Researcher: The target is an acyltransferase from bacteria, possibly a single domain of it.
Target sequence: MNKVKRLSLLFRGKSLRLWKFISNEHYRSVSYRYFRDCGVVFKGKPKYINYDVDFDLTEPNKIFVGENTVIAKGTVLLTHDFSIECGLVAIGETQPDYEMQFLKEIHIGRDSFIGARSFILPGTIIGNNCIIGSGSVVSGKVPDNSIYAGNPAKFIAHTDEWARRKLKEKEYVKGTCKVK
Starting binder, the first reference: GRFYFFDEEILRELIEFSKKNSELSEKFRKQLEKVLEEGENVSREDVIELMSLAWELAEEMFYSN

Predicted complex (target, then binder):
Amino acid sequence: MNKVKRLSLLFRGKSLRLWKFISNEHYRSVSYRYFRDCGVVFKGKPKYINYDVDFDLTEPNKIFVGENTVIAKGTVLLTHDFSIECGLVAIGETQPDYEMQFLKEIHIGRDSFIGARSFILPGTIIGNNCIIGSGSVVSGKVPDNSIYAGNPAKFIAHTDEWARRKLKEKEYVKGTCKVK
Amino acid sequence: GRFYFFDEEILRELIEFSKKNSELSEKFRKQLEKVLEEGENVSREDVIELMSLAWELAEEMFYSN
């Protein structure tokens, strides 16, 4: 990537925090375009991605994010992992000239919520209408309509059933930001 | 007071890019001068306008190369 493109991304990235402070409406649009230009593959406009979310976008890695999905503050999405090399050293199975790594895509479906400070590991596939609890370490497959949480993340409940219980309890309130 | 819109090095590069003779570049420079003149009395609207112009200029830098 040439120097001018790199400067553009650096400027835009650093400005996101100010956008969030002064105009949430503008923030959602500019952050979407920024992350797309960084290489995140969107299947439609996300609802919200915090400016400090760390996408591991070193080629040839791909991260796919569905429409209307939220990725909360401090989340890290990893497409490569060299820890396997350490394991290979332990059993004497290293290769000359190269270190070995896990190198896998990440897929996140539509209408999903990734809780703050979560770690999404290489090869993770999160379905539609999923909720990942804050501080989770997620790997493998999270089926549609599932809530997962913890380290390692485990099934908690089905999203629709959980939501119906919360609807009966009605302990939630309107947020401060209007939608439409 | 301080203006924390941009890192000084990055802002300098954006300003150098804006010296190219274009309508967007001229709008950006004029708005930048206005905001700097207003100082701590700058309106929210004037800051949003400057940030919008700077963002557009940065996107032009990206897509034109």
All structures and effects discussed here are computed by a model; they are likely, but nobody has verified them by measurement.

Researcher: The first candidate carries three mutations: F6->H in a loop, and A54->R and E59->Q in helix 3. In the reference, F6 and A54 both pack against the target's F11, while E59 forms salt bridges with the target's R12 and R33 and sits near its D37, a like charge. Is this variant a weaker or stronger partner for the target?

Modeller: Much weaker, by prediction. The model no longer places the binder confidently, so there are no new contacts to read. A likely factor is charge: R54 brings a positive group towards a patch that already holds R12, while Q59 gives up the negative charge that pairs with it. The three changes can't be separated, and the reference stays.

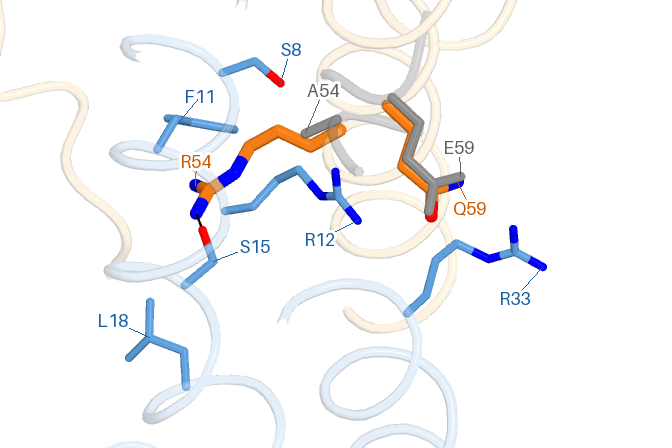
Close-up of E59->Q and A54->R near the target's F11, R12 and R33, with the old side chains in gray, the new ones in orange and the target's residues in blue. In every panel, a dashed line is a polar contact in that particular model; the discussion ignores those that don't recur across predictions.

Researcher: Next, I48->A, S52->T and F62->Y, all in helix 3. I48 packs on the target's I22, S52 only grazes W19 and H26, and F62 lies against K5, S8, L9 and D37. Could this set cost the binder some of its grip on the target?

Modeller: Yes, the grip is predicted to loosen. Again the pose is too uncertain to give new contacts. A48 offers less greasy surface to I22, which may contribute, but the shares of T52 and Y62 are unknown. The reference is unchanged.

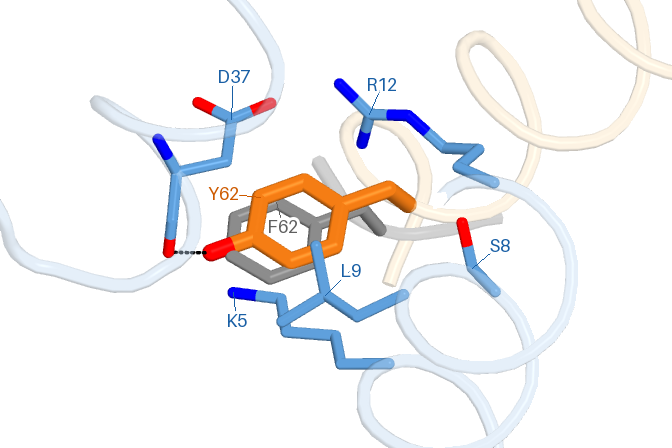
Close-up of F62->Y beside the target's K5, S8, L9 and D37.

Researcher: A single mutation now: V47->I in helix 3, where V47 packs on the target's I22. Would it make the binder better?

Modeller: Probably not; the prediction is about level. I47 still packs on I22. Both side chains are nonpolar and similar in shape, so the extra carbon seems to add little. V47 stays in the reference.

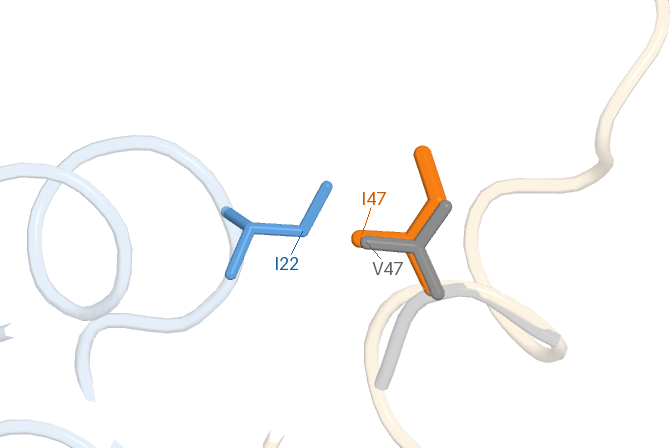
Close-up of V47->I against the target's I22.

Researcher: The next candidate combines F6->L in the loop, L14->Y in helix 1 and A58->I in helix 3. F6 and L14 pack on the target's F11. A58 touches F11 and R12, and its backbone hydrogen-bonds to S8. Is it a poorer binder of the target than the reference?

Modeller: Yes, a far poorer one, according to the model, which finds no trustworthy pose for it. The added bulk of Y14 and I58 may not fit where smaller side chains sat, though the candidate doesn't show which change matters most. The reference holds.

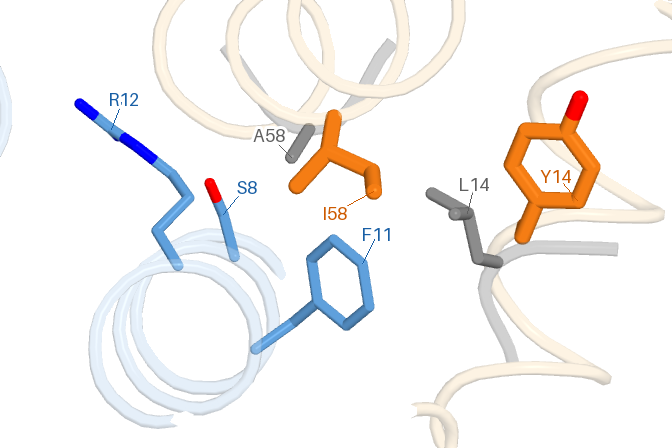
Close-up of A58->I and L14->Y around the target's S8, F11 and R12.

Researcher: Position 58 comes up again, as A58->G, together with F5->L in the loop and M61->I late in helix 3. F5 packs on the target's L18, M61 on V4, and A58 has the contacts just described. Tell me whether this affects how the binder binds the target.

Modeller: It seems to: binding is predicted to weaken greatly, and the binder's placement becomes unreliable. G58 removes a small nonpolar side chain and glycine tends to loosen helices, so it is a plausible contributor, but not an isolated one. The reference remains.

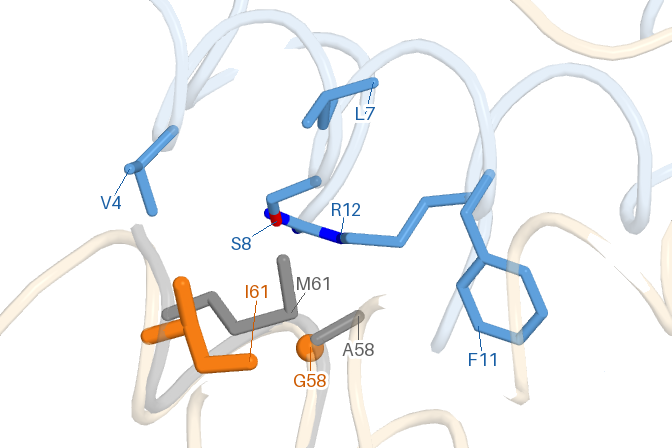
Close-up of A58->G and M61->I near the target's V4, L7, S8, F11 and R12.

Researcher: Now W55->T alone, in helix 3. W55 spreads over the target's R12, L16, W19, V30 and Y34. How is the thermodynamic favourability of binding affected?

Modeller: It is predicted to go up. T55 touches fewer residues: it hydrogen-bonds to W19 and packs on V30. Nearby, E59 now also packs on R33 and is no longer close to D37. Perhaps a small, partly polar side chain sits here with less crowding than the large tryptophan. T55 enters the reference.

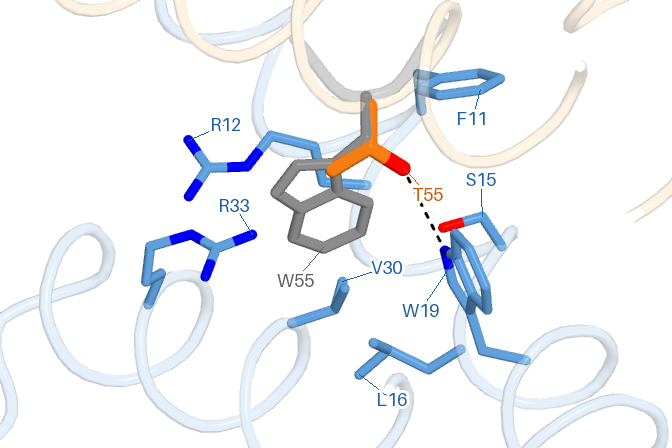
Close-up of W55->T among the target's R12, L16, W19, V30 and R33.

Researcher: With T55 in place, consider R44->K in helix 3. The side chain of R44 hydrogen-bonds to the backbone of the target's I22 and packs on that residue. Is the R44->K variant a weaker or stronger partner?

Modeller: Apparently neither; the two are predicted to be about equal. K44 keeps both the hydrogen bond and the packing. Lysine is also long and positively charged, which probably explains the tie. R44 stays.

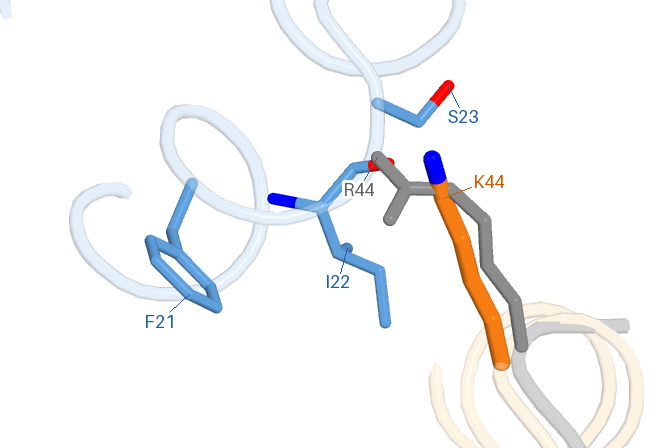
Close-up of R44->K at the target's F21, I22 and S23.

Researcher: Three mutations together: F5->M in a loop, L11->Y in helix 1 and K20->P in another loop. In the current reference, none of the three original residues has a lasting contact with the target. Could they cost the binder some of its grip?

Modeller: No, the grip is predicted to tighten. Y11 now packs on the target's F11, and the binder's F17 gains contact with L7, while I10 loses K14. M5 and P20 still touch nothing steadily. The new aromatic contact may help, but the gain belongs to the set. All three changes join the reference.

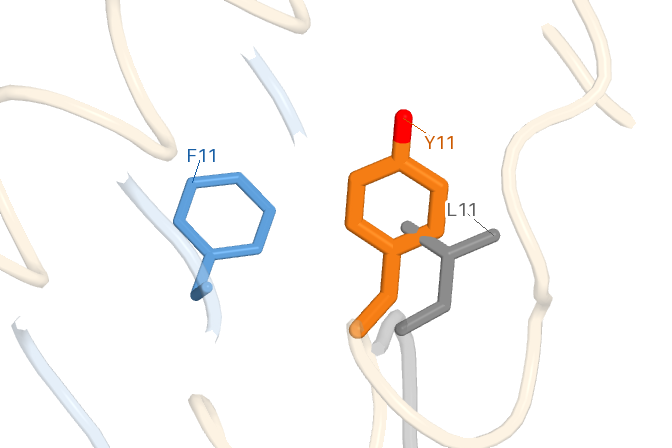
Close-up of L11->Y beside the target's F11.

Researcher: Three valines in helix 3: A54->V, A58->V and E59->V. A54 packs on the target's F11; A58 packs on R12 and its backbone hydrogen-bonds to S8; E59 packs on R12 and R33 and forms salt bridges with both. Would this make the binder better?

Modeller: Probably not; it looks far worse in the predictions, with no dependable pose. V59 can't form a salt bridge, so two arginines would lose their charged partner. The bulkier V54 and V58 may add to the trouble. The reference stands.

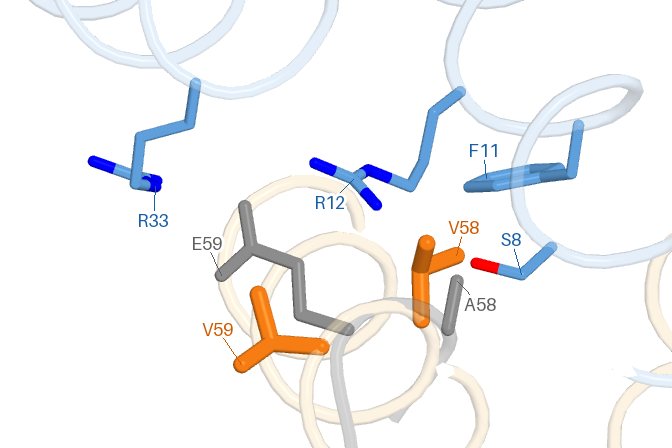
Close-up of A58->V and E59->V, laid onto the earlier design's pose, near the target's S8, F11, R12 and R33.

Researcher: Two more in helix 3: I48->V and F62->H. I48 packs on the target's W19 and I22, and F62 on K5, S8, L9 and D37. Is this candidate a poorer binder than the reference?

Modeller: Yes, much poorer, as modelled. V48 keeps I22 but loses W19; H62 keeps K5, L9 and D37 but loses S8. Both changes trim nonpolar surface, which may be the reason, though the drop seems large for so few lost contacts. Neither change is kept.

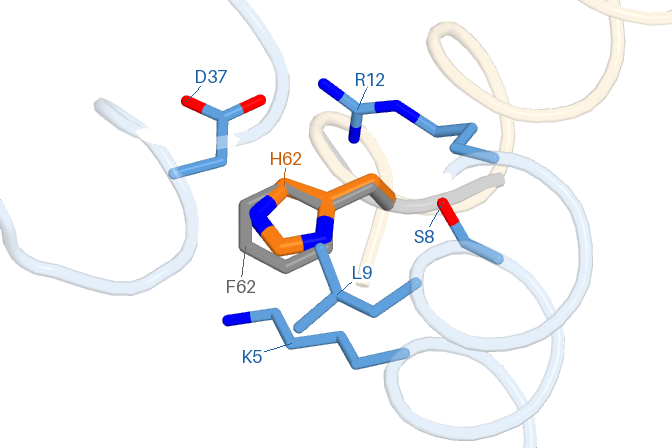
Close-up of F62->H beside the target's K5, S8, L9 and D37.

Researcher: Now F3->I and Y4->A in the first loop, with M51->F in helix 3. F3 packs on the target's F21, Y4 brushes L18, and M51 packs on S15, L18 and W19. Tell me whether this affects how the binder binds the target.

Modeller: It seems to: binding is predicted to weaken. I3 and A4 have no steady contact. F51 keeps L18 and W19 and swaps S15 for I22, M5 picks up L18, and R44 stops packing on I22. The loss of aromatic contact from the loop may matter, but F51's share is unclear. The reference is kept.

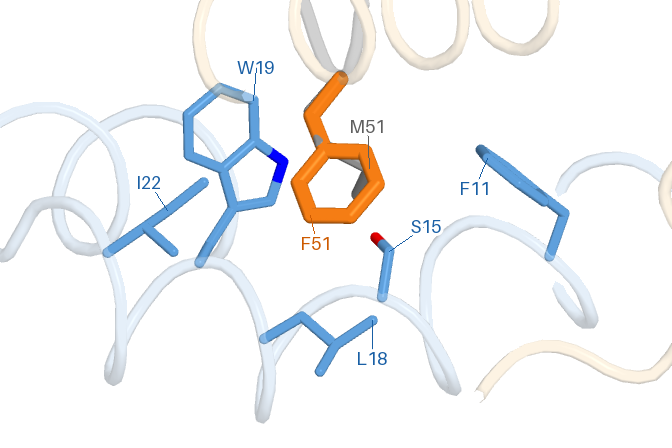
Close-up of M51->F near the target's S15, L18, W19 and I22.

Researcher: Helix 3 again: R44->N, I48->F and E59->S. R44 hydrogen-bonds to the backbone of the target's I22 and packs there, I48 packs on W19 and I22, and E59 holds R12 and R33 through salt bridges. How is the thermodynamic favourability of binding affected?

Modeller: It is predicted to go down sharply. N44 touches nothing steadily, F48 trades I22 for H26, and S59 only skims S8 and R12. M51 gains I22, but F6 loses F11 and S15, and T55 loses V30. Losing the charge pairing at 59 is a likely part of the cost, not a proven one. The reference is unchanged.

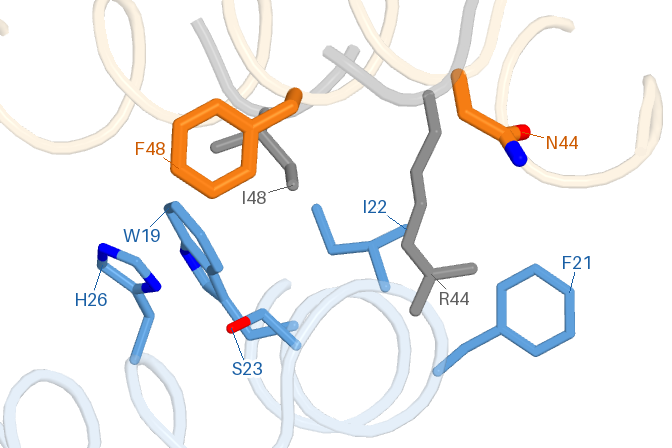
Close-up of I48->F and R44->N around the target's W19, I22 and H26.

Researcher: I10->L alone, in helix 1, where I10 packs on the target's F11. Is this variant a weaker or stronger partner?

Modeller: Apparently neither, by prediction. L10 still packs on F11 and also reaches K14. The two side chains are equally greasy and the same size, which fits the tie. I10 stays for now.

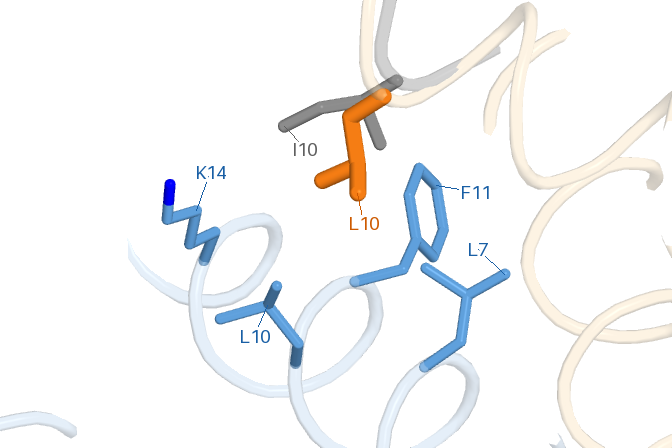
Close-up of I10->L near the target's F11 and K14.

Researcher: F6->I alone, in the loop. F6 packs on the target's F11, K14 and S15. Could it cost the binder some of its grip?

Modeller: No, the grip is expected to stay about as before. I6 keeps F11 and S15 and gives up K14. A nonpolar side chain of either kind seems to be enough here. F6 remains.

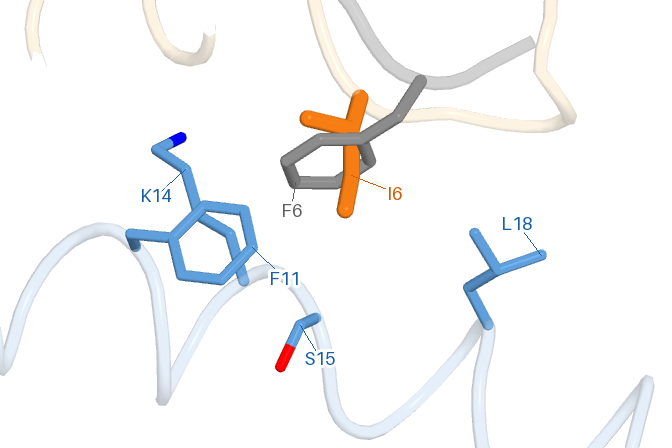
Close-up of F6->I beside the target's F11, K14 and S15.

Researcher: I10->L returns, this time with E13->K, also in helix 1. I10 packs on the target's F11 and E13 on L7. Would the pair make the binder better?

Modeller: Probably, yes, according to the model. L10 still packs on F11 and K13 on L7, so the contacts don't explain the gain. Since I10->L alone made no clear difference, the improvement points to E13->K, alone or in combination with L10. Both enter the reference.

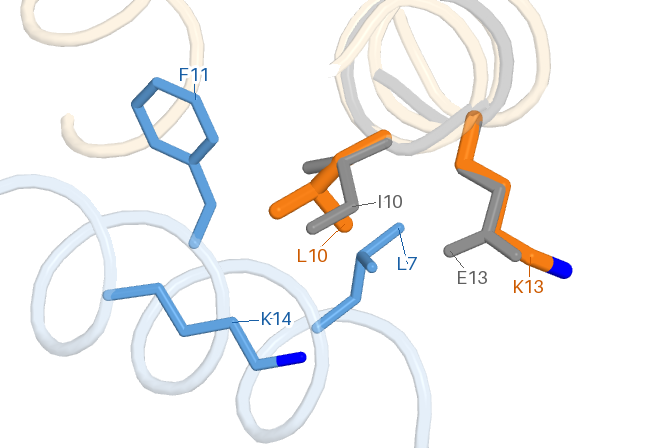
Close-up of I10->L and E13->K near the target's L7, F11 and K14.

Researcher: Which design stands best overall, and what does it carry?

Modeller: This last reference, predicted to be far better than the start. It carries F5->M, I10->L, L11->Y, E13->K, K20->P and W55->T.
Final binder sequence: GRFYMFDEELYRKLIEFSKPNSELSEKFRKQLEKVLEEGENVSREDVIELMSLATELAEEMFYSN

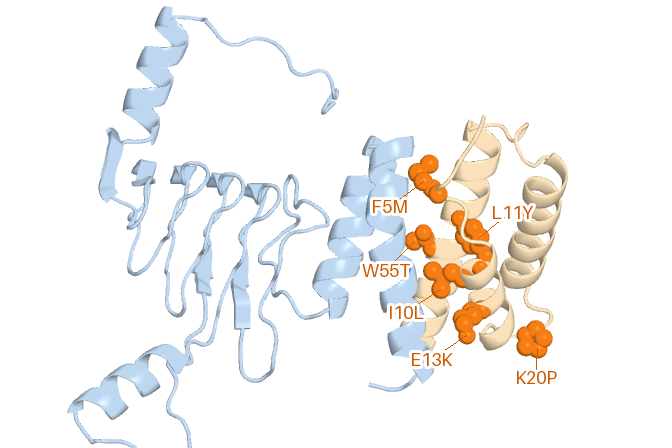
The whole final complex, with the target in pale blue, the binder in pale orange, and the side chains that differ from the start as orange spheres.

Researcher: So what does this target want from a binder?

Modeller: The predictions favor a nonpolar face. From helix 1, L10, Y11 and L14 cover the target's F11; from helix 3, V47, I48 and M51 cover L18, W19 and I22. Swaps between similar greasy side chains are tolerated at 10 and 47, and at 6 in the loop. At 48, alanine, valine and phenylalanine all appeared only in losing groups, so isoleucine is the safer choice.

Positions 54 and 58 favor alanine. Every replacement, larger or smaller, came in a group that fell far behind, though none was tested alone. Position 59 favors an acid facing R12 and R33; glutamine, valine and serine all came in such groups too. Position 44 favors a long, positive side chain that reaches the backbone of I22: arginine and lysine look equal. Position 55 favors threonine over tryptophan, the clearest single-mutation gain.

At 62, keep phenylalanine: tyrosine and histidine appeared only in losing groups. Y63, hydrogen-bonded to R36 and D37, and N65, whose backbone bonds to N2, were never varied, so their importance is untested. Above all, avoid removing the acid at 59 or putting a positive charge at 54.